# Fitting a nanobody to a DUF6292 domain: fifteen positions of chemistry, one mutation at a time

An aspartate is the landmark of this site. It is one of two side by side in a loop of the target, a DUF6292 domain-containing protein from Pseudonocardiaceae, and they bring negative charge to the edge of a surface that is otherwise largely greasy. Just after them the chain enters a strand rich in leucine and valine. A binder here has to deal with both characters at once.

The binder is a nanobody, a single antibody domain that usually reads its target through three loops, CDR1 to CDR3. Everything said here about structure and binding comes from computer prediction; none of it has been measured in a laboratory. Residues are numbered sequentially along each chain as shown.

Target sequence: MELEQHGPSARGLRHYVQLVREAMGLSGDSSCVQLEPPVNAYLALEGRLSSFPALDVALTWDEENGWALAVEARCCDDLLVLSYLDSGVLPPPRTVARFAAGMLEGTLHQHPEPPRFRSAGSADDLPRQLAAYA

Starting nanobody: QVKLEESGGGLVQAGGSLRLSCAASGRTFGLSVAGWFRQTPGKERELVAAITLSSGTAHYADSVKGRFTISRDNAKSTVYLQMNSLKPEDTAVYYCAAGRRGGVKNYWGPGTQVTVSS

Folding the sequences together gives this model.
């Protein structure tokens, strides 16, 4: 997607990520949105995997693959994806929160293969769906 | 493109050792993190060990701490997993994975079988 910095789709994405953050009970400075294609977002989690308690955990979102849970070997740049959420590119915020909680508890199966819901150049209605969150 | 290839798998008796290698080729510039995953039949693929390629800082699953060592040789674009004191429950297909700096996607190798007999 090509998004304008202050357009309704960009505002919508920021608000959608805020709703996910709030569904997880996280602080306002835990997230970041990048509008350069492929459009993406990052959300730092406070919880830890019981199997790797020394690794930081994050949720990532991108316009092609949707949400993923990843571990950080170093702050925010060095991610290794453990699982994608296979619920479309823009699932409800509570669905993302349940996915993150289940992964941290170890109750969910991992899907480390990207689902490839769309390509960044697709002519579809994702910009409209994002604008509805504005 | 990055291509990852594992080697060093095989059959070993319990208490034995194996060393896995993961060689990266192609556009390896910017790879920043690597890890080993394993998968047993009927179970999920799980992270076993991870390493930051610049610093060599390593992380391990509790089930392998003290027995497995991840390391890297950046000059050869290769990551290793030294597996000591192997147990039958370590039997799995072992997959190498790598992440690029700023990326949100893993590159994967095809996997190598490790079988630990009792």
């Amino acid at each position: 997607m090509e998004l304008e910095q202050h357009g309704p789709s960009a505002r919508g994405l920021r608000h959608y990520v805020q709703l996910v953050r709030e569904a997880m009970g996280l602080s306002g400075d835990s997230s970041c949105v990048q509008l350069e294609p492929p459009v993406n977002a990052y959300l730092a989690l406070e919880g830890r995997l019981s199997s790797f308690p020394a690794l930081d955990v994050a949720l990532t979102w991108d316009e092609e693959n949707g949400w993923a849970l990843a571990v950080e070997a170093r702050c925010c740049d060095d991610l290794l994806v453990l699982s994608y959420l296979d619920s479309g590119v823009l699932p409800p915020p509570r669905t993302v929160a349940r996915f993150a909680a289940g992964m941290l508890e170890g109750t969910l199966h991992q899907h480390p293969e990207p689902p490839r819901f769309r390509s960044a150049g697709s002519a579809d209605d994702l910009p409209r769906q994002l604008a509805a969150y504005a | 493109q990055v291509k990852l290839e594992e080697s060093g798998g095989g059959l070993v008796q319990a208490g034995g050792s194996l060393r896995l290698s993961c060689a990266a080729s192609g556009r390896t510039f910017g790879l920043s993190v690597a890890g080993w995953f394993r998968q047993t039949p009927g179970k999920e693929r799980e992270l076993v060990a991870a390493i930051t390629l610049s610093s060599g800082t390593a992380h391990y699953a509790d089930s392998v701490k003290g027995r497995f060592t991840i390391s890297r040789d950046n000059a050869k674009s290769t990551v290793y997993l030294q597996m000591n004191s192997l147990k039958p429950e370590d039997t799995a297909v072992y997959y190498c994975a790598a992440g690029r700096r700023g990326g949100v996607k893993n590159y994967w190798g095809p996997g190598t079988q490790v079988t630990v007999s009792s």

The two aspartates are Asp77 and Asp78, and the strand after them runs through Leu79, Leu80, Val81 and Leu82. In the starting model, the binder's Ser32 (CDR1) hydrogen-bonds to Asp78, and Gly102 (CDR3) pairs backbone to backbone with Asp77. Asn106 (CDR3) rests against Leu80 and Val81, and its side chain also hydrogen-bonds to the backbone of Val81. Framework residues Phe37 and Leu47 cover Leu80 and Leu82, while His59 (CDR2) sits against the target's Phe52 and Leu55.

## Leucine in place of Val104

This CDR3 mutation comes out far ahead in the prediction, and the candidate becomes the current lead. The old valine only grazes the target's Asp62, Val81 and Tyr84. The new leucine settles against Asn40 and Thr60. A likely reason is size: leucine is slightly larger than valine and equally greasy, so it can fill more space.

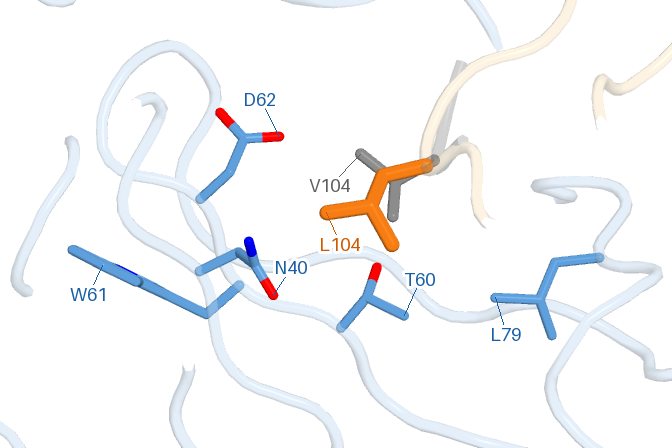
Leucine in place of Val104, with the old side chain in gray, the new one in orange and target residues, including Asn40 and Thr60, in blue. Each close-up shows one of several predicted models, with close polar atoms joined by dashes; the discussion ignores those that don't recur across predictions.

## Serine in place of Gly103

One residue back in CDR3, this candidate scores below the current lead, which stays as it was. Gly103 lies just within reach of the target's Leu79, and the serine makes no lasting contact. The losses are next door: Gly102 no longer pairs with the backbone of Asp77, and Asn106 no longer rests against Leu80. Phe37 and Leu47 pick up new contacts with Pro112 and Gln110, apparently without making up the difference. Perhaps even a small added side chain disturbs this stretch of the loop.

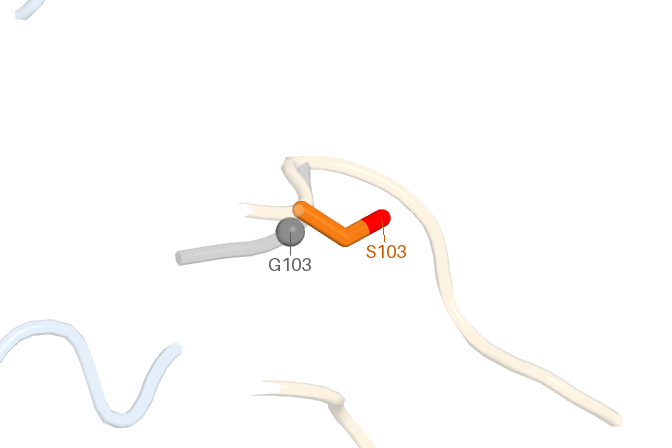
Serine in place of Gly103, where no target residue is close enough to be drawn.

## Tyrosine in place of Asn106

Here the candidate falls far behind in the prediction, and Asn106 is kept. That asparagine lies against the target's Leu80 and Val81 while its side chain hydrogen-bonds to the backbone of Val81. With tyrosine, the model cannot settle on a trustworthy placement of the binder, so there are no new contacts to read. Tyrosine is much bulkier than asparagine, which may be more than this spot can hold.

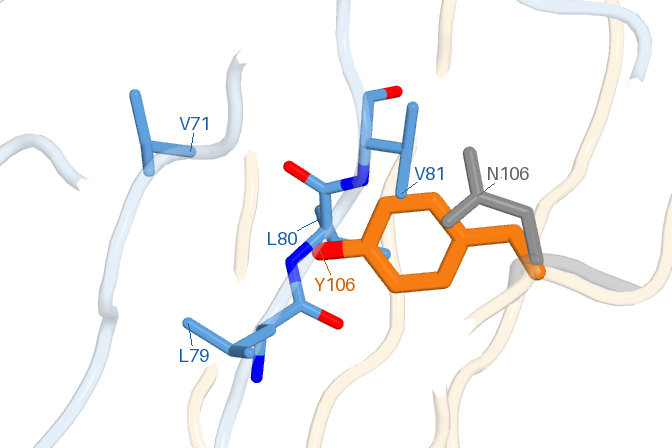
Tyrosine in place of Asn106, laid onto the earlier design's pose, near the target's Leu79, Leu80 and Val81.

## Phenylalanine in place of Leu104

Back at the position that already changed once, this candidate scores level with the current lead, so Leu104 stays. The aromatic ring touches more of the target than leucine does: Asn40 and Thr60 as before, plus Ala41, Tyr42 and Leu79. Elsewhere, Glu44 loses its contact with His109 while Arg45 gains one with Glu113. The extra reach brings no predicted benefit, a reminder that more contact does not always mean a better score.

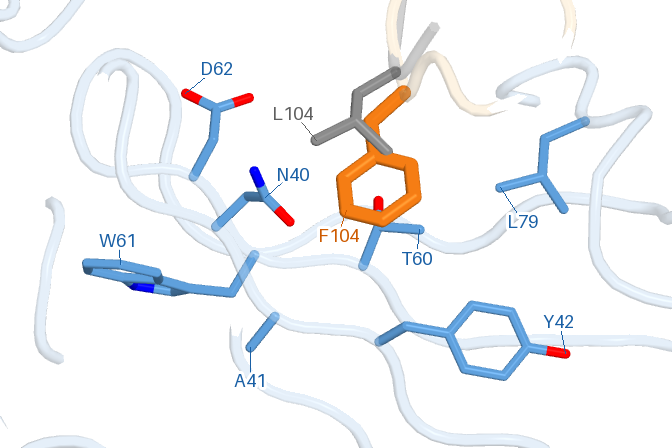
Phenylalanine in place of Leu104, with target residues including Asn40, Tyr42 and Thr60.

## Threonine in place of Arg101

Removing this positive charge from CDR3 leaves the prediction about where it was, and the current lead is retained. Arg101 lies against the target's Asp77 but also close to Arg74, which carries the same charge. Threonine still rests against Asp77 and has no charge to be repelled. One reading is that a lost attraction and a lost repulsion roughly cancel out. Small changes elsewhere, including a contact lost between Asn106 and Leu80, blur the picture.

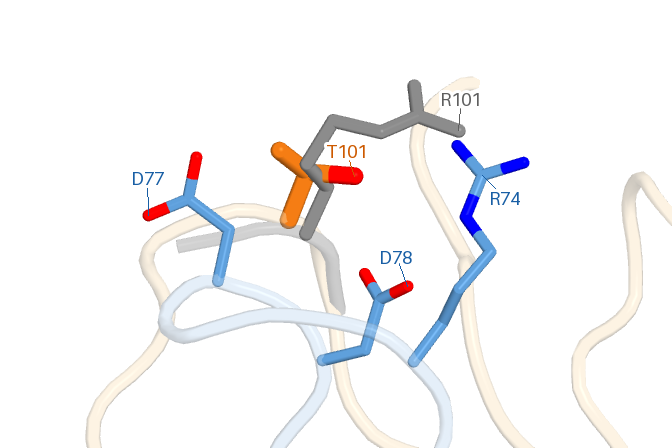
Threonine in place of Arg101, beside the target's Arg74, Asp77 and Asp78.

## Lysine in place of Leu104

This candidate comes out behind in the prediction, and Leu104 is kept again. Leucine sits firmly against Asn40 and Thr60; lysine only skims them, along with Leu79, Val81 and Tyr84. Lysine is long enough to reach, but it is charged, and that probably suits these partly greasy surroundings less well.

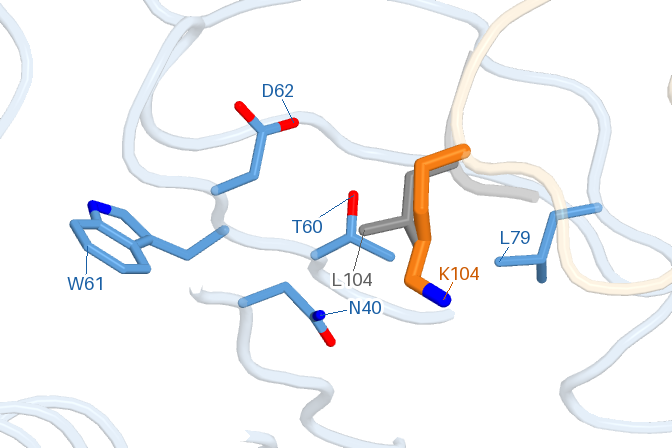
Lysine in place of Leu104, with target residues including Asn40, Thr60 and Asp62.

## Arginine in place of Gly35

In CDR1, this mutation sends the candidate far below the current lead, which does not change. Gly35 has no side chain and just brushes the target's Leu80. Once arginine is there, the model finds no dependable placement for the binder. A long, charged side chain where there was none probably has nowhere comfortable to go.

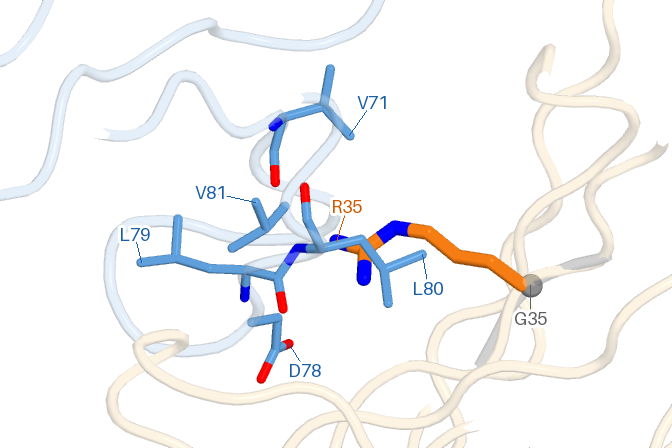
Arginine in place of Gly35, laid onto the earlier design's pose, near the target's Asp78, Leu79 and Leu80.

## Asparagine in place of Val33

Also in CDR1, this candidate scores far below the current lead, and Val33 remains. The valine nestles against the target's Ala73, Asp78 and Leu80. Asparagine gives all of that up for a faint touch on Leu79. It is close to valine in size but polar, so the likely problem is the loss of a greasy surface facing Ala73 and Leu80.

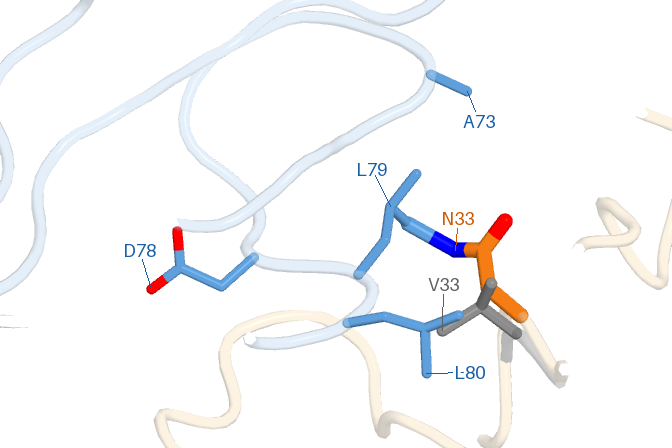
Asparagine in place of Val33, near the target's Ala73, Asp78, Leu79 and Leu80.

## Glutamine in place of Gly35

An uncharged side chain at this glycine also leaves the candidate far behind in the prediction, and the current lead stands. Again the light touch on Leu80 gives way to a model with no reliable placement. Since glutamine has no charge, charge alone cannot explain the trouble here; bulk is the simpler suspect.

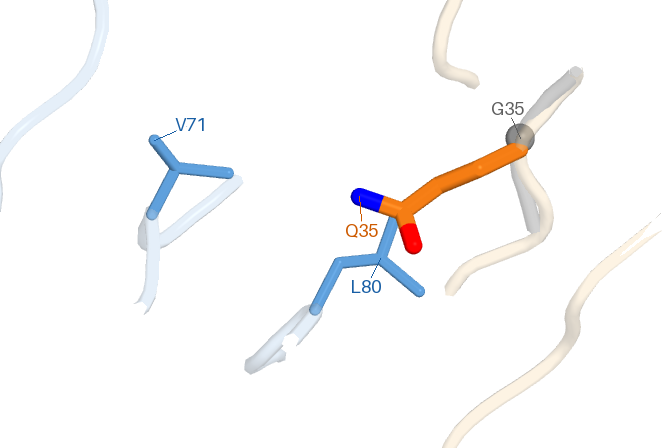
Glutamine in place of Gly35, laid onto the earlier design's pose, near the target's Val71 and Leu80.

## Isoleucine in place of Asn106

This greasy replacement scores far below the current lead, so Asn106 stays. Isoleucine might seem a natural partner for Leu80 and Val81, but the model offers no believable placement. Isoleucine's side chain cannot hydrogen-bond, so the link to the backbone of Val81 would be lost, and that is a plausible cause.

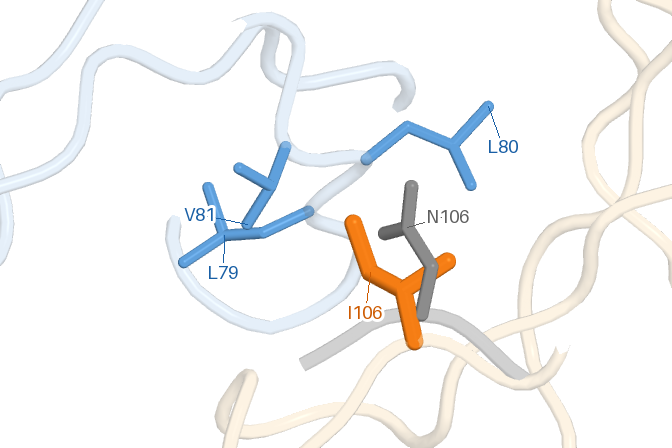
Isoleucine in place of Asn106, laid onto the earlier design's pose, near the target's Leu79, Leu80 and Val81.

## Asparagine in place of Ser32

The candidate comes out behind in the prediction, and Ser32 is kept. Serine hydrogen-bonds to the target's Asp78. Asparagine keeps that bond and also rests against the same aspartate, so the contacts do not explain the lower score.

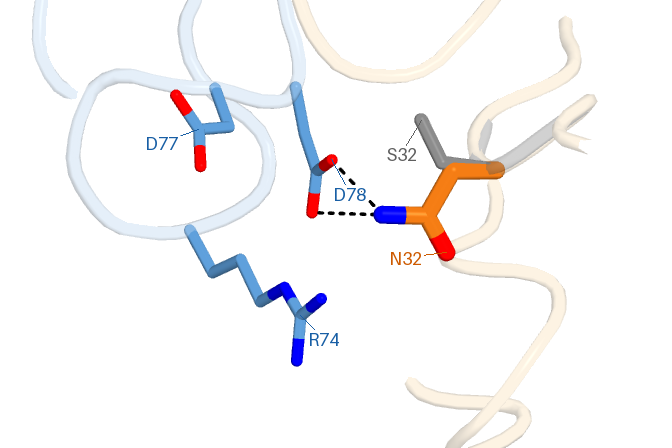
Asparagine in place of Ser32, near the target's Arg74, Asp77 and Asp78.

## Asparagine in place of Gly99

This CDR3 mutation puts the candidate far above the current lead in the prediction, and it takes over that role, with Leu104 still in place. Gly99 merely skirts the target's Leu79 and Leu80. The asparagine side chain hydrogen-bonds to the backbone of Leu79, a bond glycine has no side chain to make, and this probably accounts for much of the gain. His59 also now touches Phe52, and Lys105 touches Pro114, while Leu47 loses its contact with Leu82.

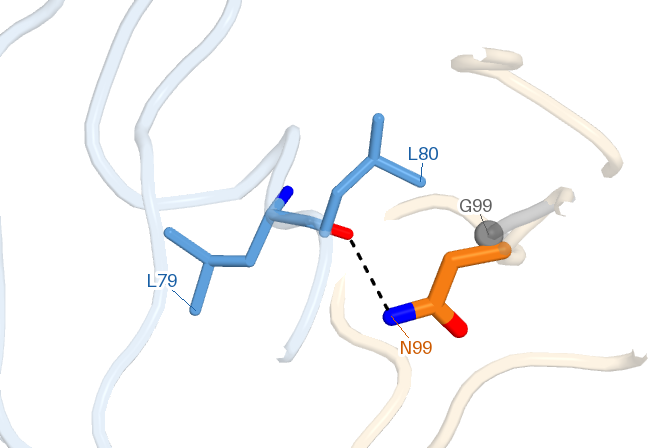
Asparagine in place of Gly99, near the target's Leu79 and Leu80.

## Serine in place of Gly35

Even this small side chain scores below the current lead, and Gly35 is kept. The serine rests against the target's Leu80, which the glycine only brushes. In exchange, Phe37 loses its own contact with Leu80, and Lys105 loses Pro114. It looks as though the serine crowds a neighbor that was already covering that leucine.

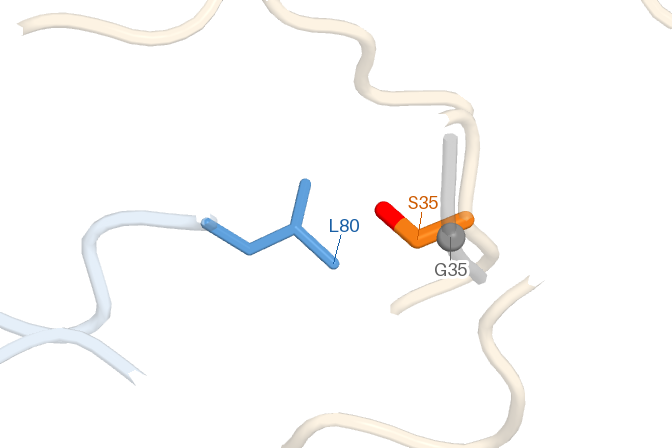
Serine in place of Gly35, near the target's Leu80.

## Lysine in place of Arg101

Swapping one positive charge for another leaves the candidate level with the current lead, so Arg101 stays. In this lead, the arginine lies against the target's Asp77 and forms a salt bridge with it. Lysine still rests against Asp77, but the salt bridge no longer appears, and Phe37 loses its contact with Leu80. Since threonine also scored level here, the prediction seems not to depend heavily on that salt bridge.

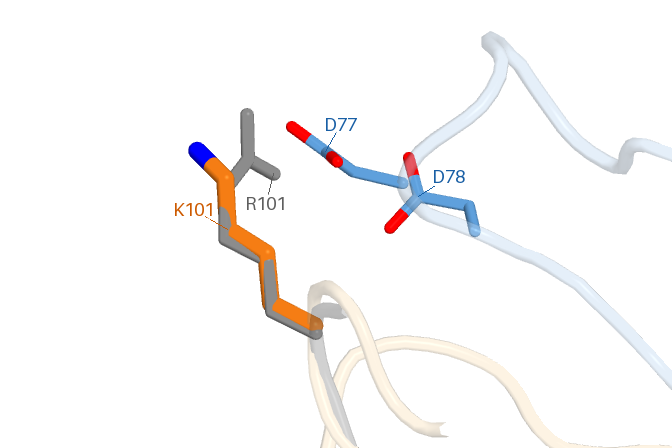
Lysine in place of Arg101, near the target's Asp77 and Asp78.

## Isoleucine in place of Leu104

This candidate comes out behind in the prediction, and the current lead holds. Leu104 now sits against the target's Asn40 and Asp62, with its backbone hydrogen-bonded to Tyr84. Isoleucine keeps Asp62 and the backbone bond but trades Asn40 for Pro38, and Lys105 loses Pro114. The two side chains are equally greasy and have the same number of atoms, so their different branching may matter, though the contacts hardly settle it.

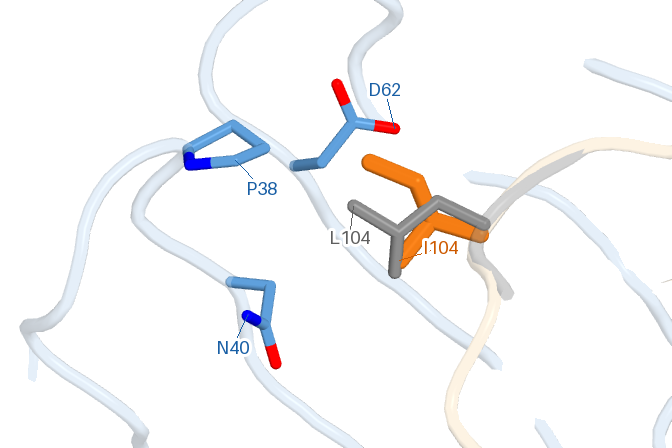
Isoleucine in place of Leu104, near the target's Pro38, Asn40 and Asp62.

## The best design overall

The best candidate carries two mutations, leucine in place of Val104 and asparagine in place of Gly99. It comes out far ahead of the starting nanobody in the prediction.

Final nanobody: QVKLEESGGGLVQAGGSLRLSCAASGRTFGLSVAGWFRQTPGKERELVAAITLSSGTAHYADSVKGRFTISRDNAKSTVYLQMNSLKPEDTAVYYCAANRRGGLKNYWGPGTQVTVSS

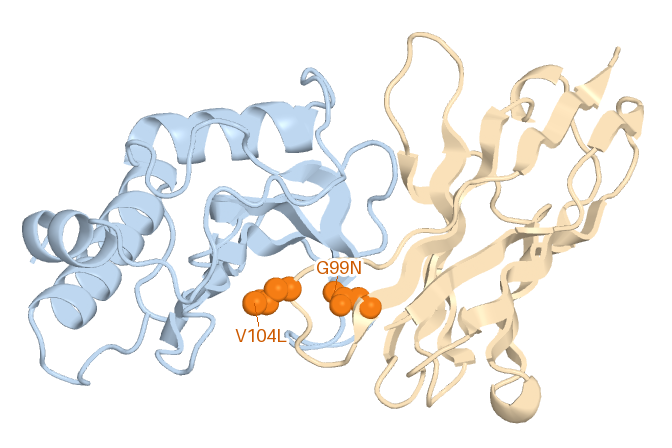
The whole final complex, with the target in pale blue, the binder in pale orange and the side chains that differ from the start as orange spheres.

## What this target wants from a binder

The predictions favor a binder that lies along the Leu79 to Leu82 strand and combines greasy cover with a few well-placed polar side chains. At 104, leucine is the best choice tried: phenylalanine matches it, while valine, isoleucine and lysine score lower. At 33, valine suits Ala73 and Leu80, and polar asparagine does not.

Two asparagines meet the strand's backbone, Asn99 at Leu79 and Asn106 at Val81. Neither tyrosine nor isoleucine can stand in at 106, so both the size and the polarity of asparagine may count there.

Gly35 is best left bare, since serine, glutamine and arginine all score lower, the two larger ones by far. Gly103 also appears better unchanged, though only serine was tried. Ser32 is preferred to asparagine beside Asp78, for reasons the contacts do not show. Position 101 is forgiving: arginine, lysine and threonine score about the same, so a positive charge near Asp77 looks optional.

What to avoid, then, is bulk at Gly35, polarity at Val33, and any trade at Asn106 that gives up its bond to the strand.